# Side-chain changes in a minibinder against a DUF3806 protein

Let's begin with a phenylalanine. It sat on a helix near the C-terminus of our target, a DUF3806 domain-containing protein from Eubacteriales, and presented its ring to a helical minibinder of 72 residues.

Here is the target: MGIFKKTLRMIFKKNNGSEKKHNNTLEEDIHLASDWVVKALNSSGYKADYSLESMKEIDRFFDEQSSETGLLSKNRGEILFGLASYIGDSAIKLYGGEWNTDDSDPQGEIHISVKLANGTVIWPVIRCMKRYEHGSEESIYAYLFVLNS

And here is the starting binder: MSFDEAFDYYYKRAFKAYKIAKANEGNGKLARKSQKAMFKFALAFDDAGEPLSPKQARLLRSLKRKTFKVIN

In silico complex, binder last:
């Protein structure tokens, strides 16, 4: 049961290395984090394929990993950013749109947003934080389902 | 209950929850209730066995957008 922790730790350690420090824009970091969290989720038994249905897997991840011994108890900030990046990329694949980032914002990682093709703006990091804090009432699946216009 | 009656039933409940959350912006509990009601409405009619009328489709789309303003 340490495979997911090992995989995430290895992936985020590489992404947080010299490449991020020197040259990456926030948008580049988003795509790297999304790619790596997909690999970590799939290797840990959570089906992550950028589909709307995979948001049920994200909800399950929160349900299972928010305990005192879960992955979100120790590496929360890094894991939430990866999950948020995946959710935002999934929303763009589903509904069209683009990331909006501000590399000059000291809180830019928290404030990353997606402007969807229909004009709706979402903040996936904030959604993940609410999901962690309030549980299933802030379901990621329900949130993205309602976005389907 | 007919298809149109079911649509009106779910629409009115989601719209009521939205109006309550809109009147109390910043209240997270009311926002979550609005999200829940909107999700039930959308789940019932996004994959319905009958097509929505043009008016029904507009109402569903409009209420989704309104609801997002109070839950975002």
């Amino acid at each position: 049961m340490g495979i997911f922790k090992k995989t995430l730790r290895m992936i985020f350690k590489k992404n947080n290395g010299s490449e991020k420090k020197h040259n990456n824009t926030l948008e580049e970091d988003i795509h790297l984090a999304s790619d790596w969290v997909v690999k970590a989720l799939n290797s840990s038994g959570y089906k992550a394929d950028y589909s709307l249905e995979s948001m049920k897997e994200i909800d399950r991840f929160f349900d299972e990993q928010s305990s005192e011994t879960g992955l979100l108890s120790k590496n929360r900030g890094e894991i939430l950013f990866g999950l948020a990046s995946y959710i935002g990329d999934s929303a763009i694949k589903l509904y069209g749109g683009e990331w909006n980032t501000d590399d000059s914002d000291p809180q830019g990682e928290i404030h990353i947003s997606v402007k969807l093709a229909n004009g709706t703006v979402i903040w996936p990091v904030i959604r993940c934080m609410k999901r962690y804090e309030h549980g299933s009432e802030e379901s990621i699946y329900a949130y993205l389902f309602v976005l389907n216009s | 209950m007919s298809f149109d009656e079911a649509f009106d039933y779910y629409y009115k409940r989601a719209f009521k929850a939205y109006k309550i959350a809109k009147a109390n912006e910043g209240n997270g509990k009311l926002a979550r209730k609005s999200q829940k009601a909107m999700f039930k409405f959308a789940l019932a009619f996004d994959d319905a066995g009958e097509p929505l009328s043009p008016k029904q489709a507009r109402l569903l789309r409009s209420l989704k957008r309104k609801t997002f303003k109070v839950i975002n």

Every structure and binding effect I describe was computed, not measured, and may be mistaken.

That phenylalanine was target F145, in a hydrophobic stretch with Y141, A142, Y143, V146 and L147. The binder's second helix lay across F145 and reached the acidic target pair E137 and E138, while its third helix ran past the target's C-terminus. Each variant was compared with its parent, meaning the best design up to that point.

## F39N

F39N, in the binder's second helix, ranked far lower than the starting design. The original ring had rested against target Y141, A142 and F145, and with asparagine there, the binder could not be placed reliably. A small polar amide was probably a poor cover for such a hydrophobic patch.

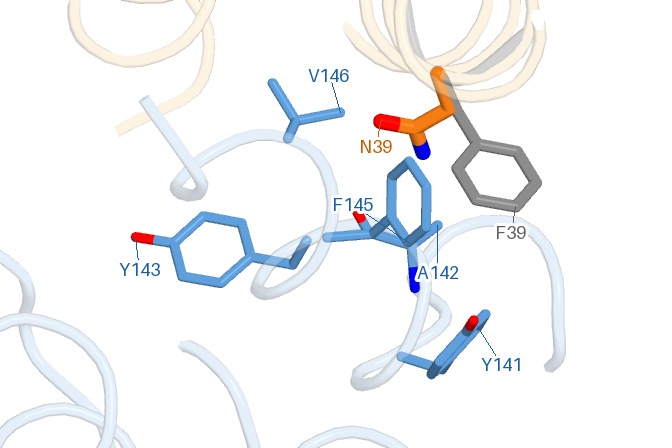
F39N overlaid on the parent's pose near target Y141, A142 and F145, with the old side chain gray, the new one orange and target residues blue. Each close-up shows one of several predicted models, with close polar atoms joined by dashes; the text goes by what most predictions agree on, which may be fewer bonds.

## K64Y

On the third helix, K64Y was strongly disfavored by the calculation. The lysine had lain against target V146 and N148 and hydrogen-bonded to the N148 backbone. The variant had no dependable pose, but I suspect that a rigid ring could not bring a donor to the same spot.

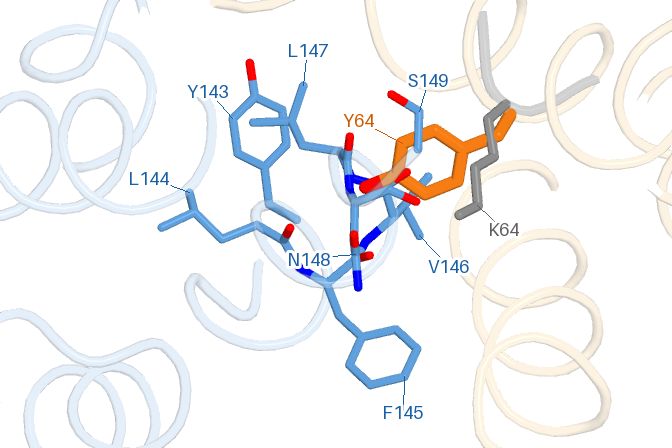
K64Y on the parent's pose, beside target V146, N148 and S149.

## N72E

Predicted affinity fell sharply with N72E, at the binder's last residue. The asparagine had touched target W123 and made hydrogen bonds to Y143 and the backbone of V121. No clear binding mode emerged for the variant, perhaps because glutamate was longer, charged and unable to donate a side-chain hydrogen bond.

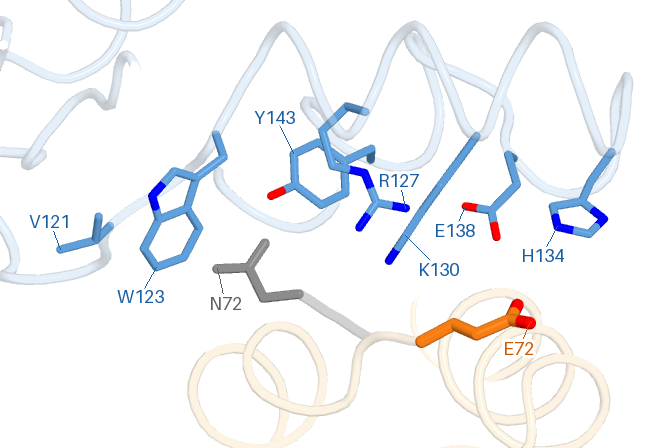
N72E superimposed on the parent, near target V121, W123 and Y143.

## F68V

With F68V, in the third helix, computed binding went up substantially. The phenylalanine had contacted target T120, Y143, V146 and L147, whereas valine kept only L147, and binder K64 stopped packing against target N148. So the contacts alone did not explain the gain. Possibly the ring had crowded this spot and valine let the helix settle. This variant became the parent.

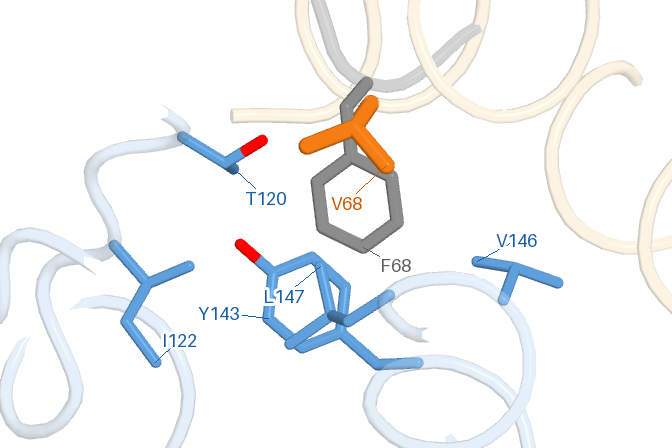
F68V among target T120, Y143, V146 and L147.

## K64L

K64L was predicted to diminish binding greatly. In the new parent, the lysine touched target V146 and S149 and hydrogen-bonded to both the backbone and side chain of N148. Leucine offered a hydrocarbon surface but no amino group, which may be why the docking became uncertain.

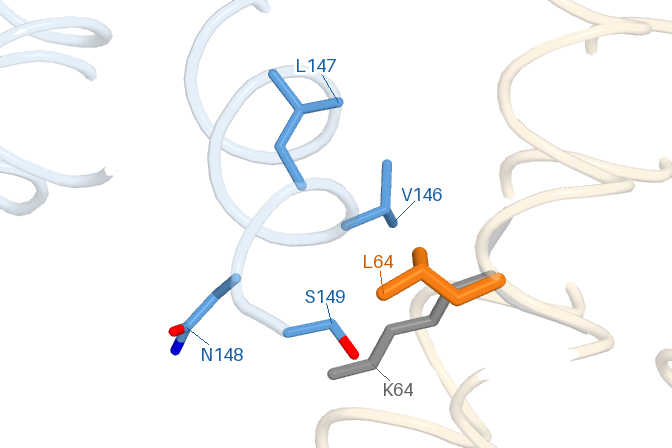
K64L next to target V146, N148 and S149.

## N72L

The calculation heavily disfavored N72L. The parent's asparagine still bridged target V121 and Y143 while leaning on W123, and the leucine variant found no settled position. With an acidic and a hydrophobic replacement faring alike, the amide's hydrogen bonds looked like the important feature.

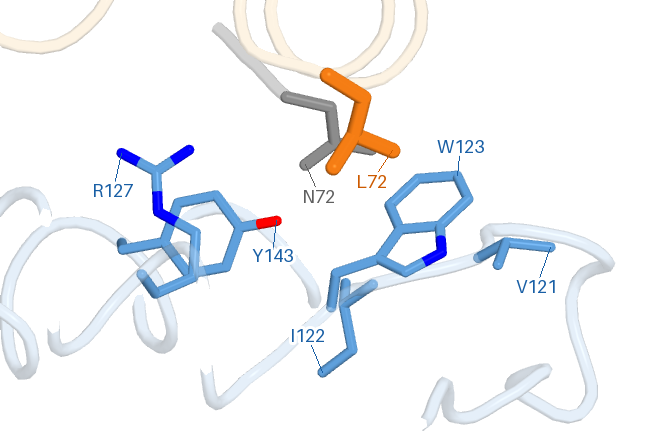
N72L laid over the parent's pose, with target V121, W123 and Y143.

## F39V/R61K

The paired changes F39V/R61K ranked far below the parent. Valine held on to target A142 but lost Y141 and F145, while lysine at binder position 61 touched target S149 just as arginine had. Elsewhere, binder Q35 and V68 gained contacts with target A142 and V146, respectively, and binder D46 and N72 lost theirs with F145 and W123. The missing ring seemed the likelier cause, though neither change was tested alone.

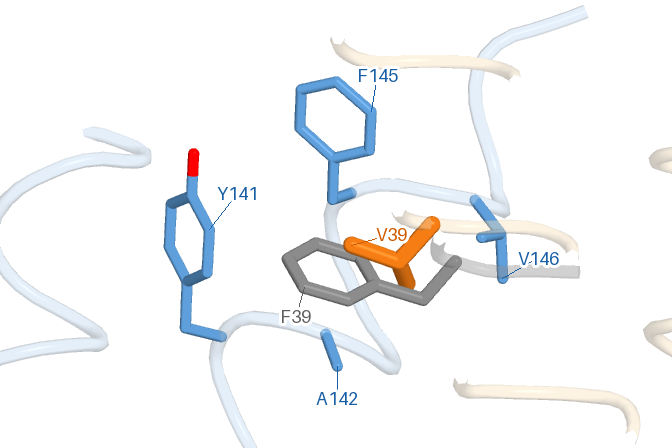
F39V facing target Y141, A142 and F145.

## F39M/L43V

Computed binding went down steeply for F39M/L43V. Both original side chains had pressed on target F145, with binder F39 also reaching Y141 and A142, and the variant gave no trustworthy complex. Both replacements were hydrophobic, so shape and reach may have mattered too, but I cannot divide the blame between them.

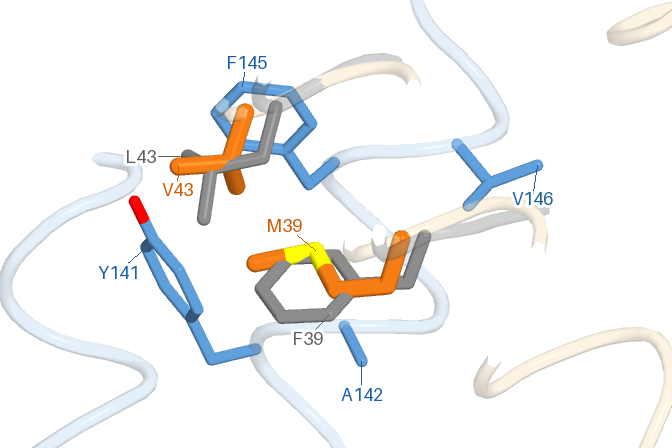
F39M/L43V beside target Y141, A142, F145 and V146.

## D46L

D46L, farther along the second helix, ranked much lower than the parent. The aspartate had lain against target F145, so you might have expected leucine to suit that neighbor. Yet the binder's placement became unreliable, and the parent's contacts did not explain why.

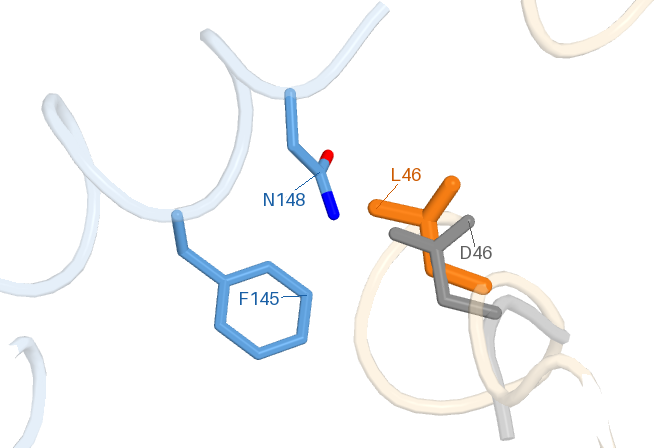
D46L on the parent's pose, near target F145 and N148.

## V68W

With V68W, predicted affinity fell a long way. Valine had sat against target L147, and tryptophan left the binder without a convincing pose. Recall that phenylalanine had also ranked well below valine here. Together, the results suggested too little room for an aromatic side chain.

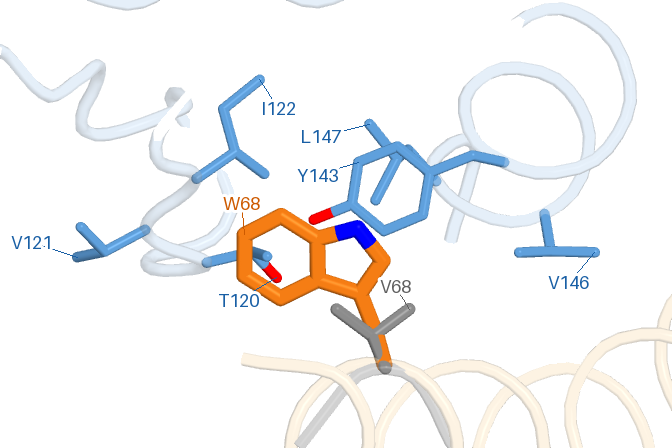
V68W overlaid on the parent, among target T120, Y143, V146 and L147.

## F39D

F39D was predicted to diminish binding severely. The ring's contacts with target Y141, A142 and F145 gave way to an unresolved complex. Burying a carboxylate there would presumably have stripped it of water without supplying a partner for its charge.

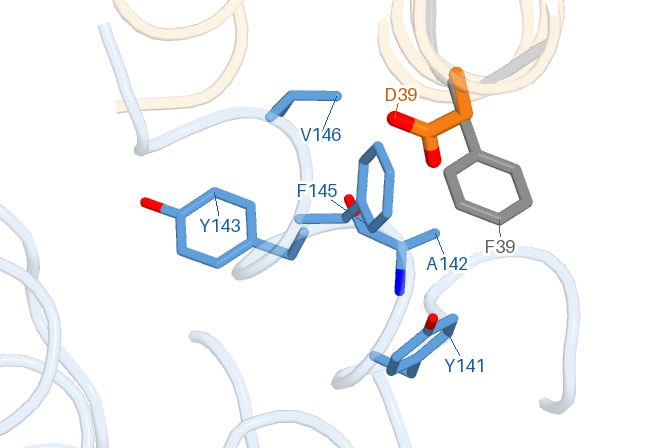
F39D superimposed on the parent's pose, by target Y141, A142 and F145.

## Q35F

Q35F, in the second helix, was predicted to boost binding greatly. Glutamine had hydrogen-bonded to the backbone of target S139. Phenylalanine gave that up and lay against target A142 and Y143, while binder F39, one helical turn away, gained a contact with V146. A broader hydrophobic face was apparently worth more than the hydrogen bond. The parent now carried Q35F/F68V.

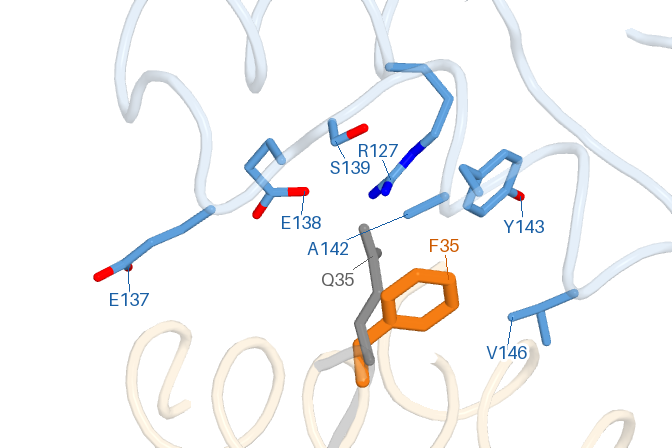
Q35F near target S139, A142 and Y143.

## R32K/R65G

R32K/R65G was strongly disfavored by the calculation, and its pose was uncertain. Binder R32 had touched target H134 and formed salt bridges with E137 and E138. Binder R65 had contacted target N118 and hydrogen-bonded to S149. Lysine kept the charge but lacked arginine's broad guanidinium group, while glycine removed a side chain and may have loosened the third helix. Either change, or both, could have been responsible.

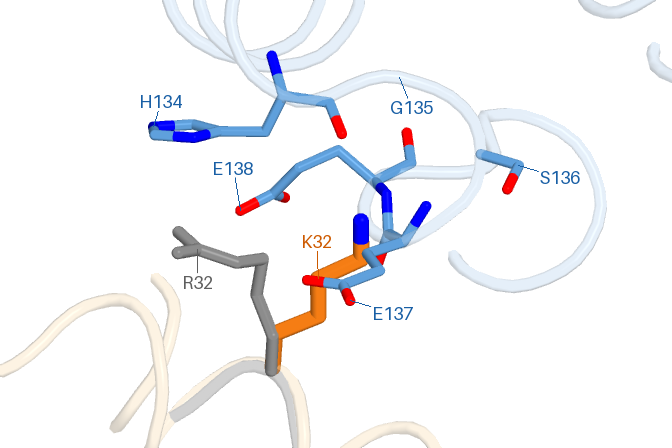
R32K laid onto the parent's pose, near target H134, E137 and E138.

## F39N on the Q35F/F68V parent

In this background, F39N sent computed binding far down. Phenylalanine had spanned target Y141, A142, F145 and V146, whereas asparagine only grazed A142 and V146. Binder R32 also lost its salt bridge to target E138. It appeared that the ring at binder position 35 could not stand in for the one at 39.

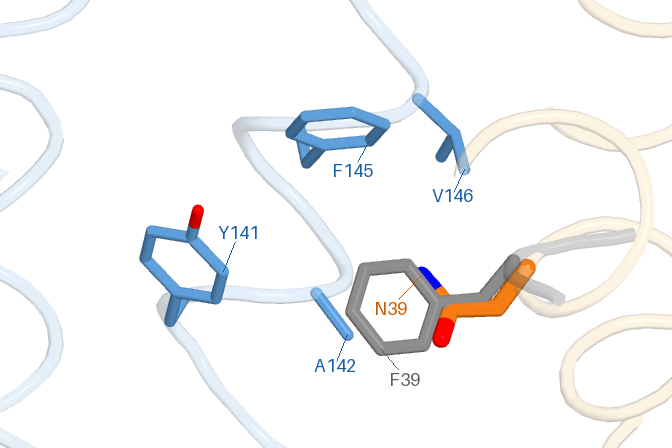
F39N with target Y141, A142, F145 and V146.

## F39N/R61K

The combination F39N/R61K ranked far lower than the parent. Asparagine again just brushed target A142 and V146, and lysine preserved arginine's contact with S149. Since F39N alone had caused a large drop in this same parent, it was probably enough to explain this one.

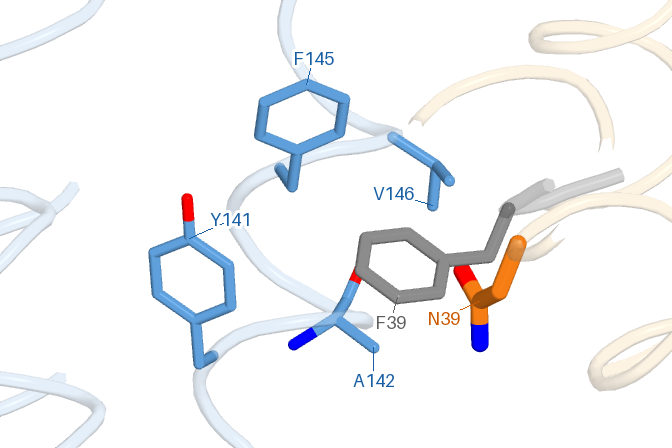
The F39N change of F39N/R61K, beside target Y141, A142, F145 and V146.

## F35L/F45L

Predicted affinity rose with F35L/F45L, and both changes were kept. Binder L35 retained target A142 and exchanged Y143 for E138. Binder L45 lightly touched target F145, where the old ring had made no consistent contact with the target.

The neighbors shifted too. Binder M38 gained target F145, while binder F39 gained S139 and let go of F145 and V146. Binder R32 lost its salt bridge to target E138, and binder D46 came close to the similarly charged E53. The smaller side chains may have let the second helix seat itself better overall, but neither could be credited separately.

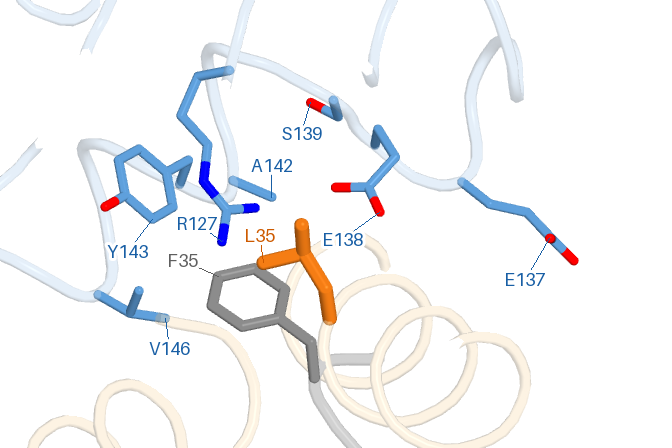
F35L among target E138, A142 and Y143.

## K64E

The charge reversal K64E made computed binding go down markedly. Lysine had hydrogen-bonded to the backbones of target F145 and N148 while lying against F145, V146 and S149. With glutamate, no well-defined complex was predicted. Backbone carbonyls at the end of a helix generally welcome a positive donor, which could explain why tyrosine, leucine and glutamate all fared poorly here.

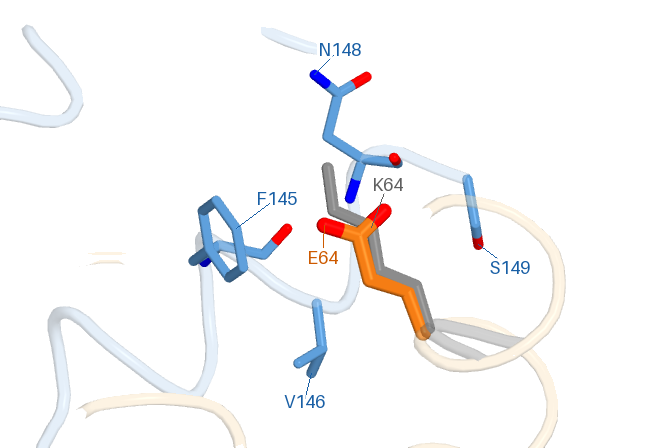
K64E overlaid on the parent's pose, near target F145, V146, N148 and S149.

## Q35L/F45L/F68V

The best design overall carried Q35L/F45L/F68V. It ranked far higher than the start, and its interface was predicted with confidence.

Here is its sequence: MSFDEAFDYYYKRAFKAYKIAKANEGNGKLARKSLKAMFKFALALDDAGEPLSPKQARLLRSLKRKTVKVIN

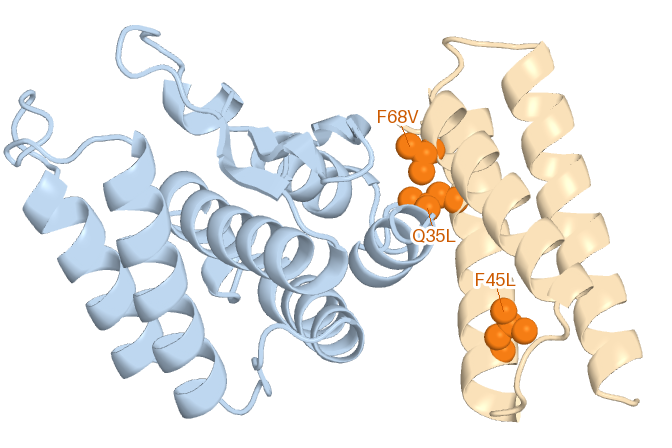
The whole final complex, with the target pale blue, the binder pale orange and the Q35L/F45L/F68V side chains as orange spheres.

So what did this target want from a binder? At the center, the predictions favored a hydrophobic face over target Y141, A142, F145 and V146. That meant phenylalanine at binder position 39, supported by M38, A42 and L43, and a nonpolar residue at 35, with leucine ranking highest when paired with L45. At binder position 68, beside target V146 and L147, they favored compact valine.

Around that center, the predictions favored specific polar groups: binder K64 for the backbone near the target's C-terminus, and binder N72 for target V121 and Y143. The best design also kept R32 against target E137, R65 against S149, and D46, which in that complex formed a salt bridge with target K56. The evidence for R32 and R65 came only from a joint change.

The things to avoid, by these predictions, were small or polar residues at binder position 39, aromatic bulk at 68, leucine at 46, and giving up the lysine at 64 or the asparagine at 72.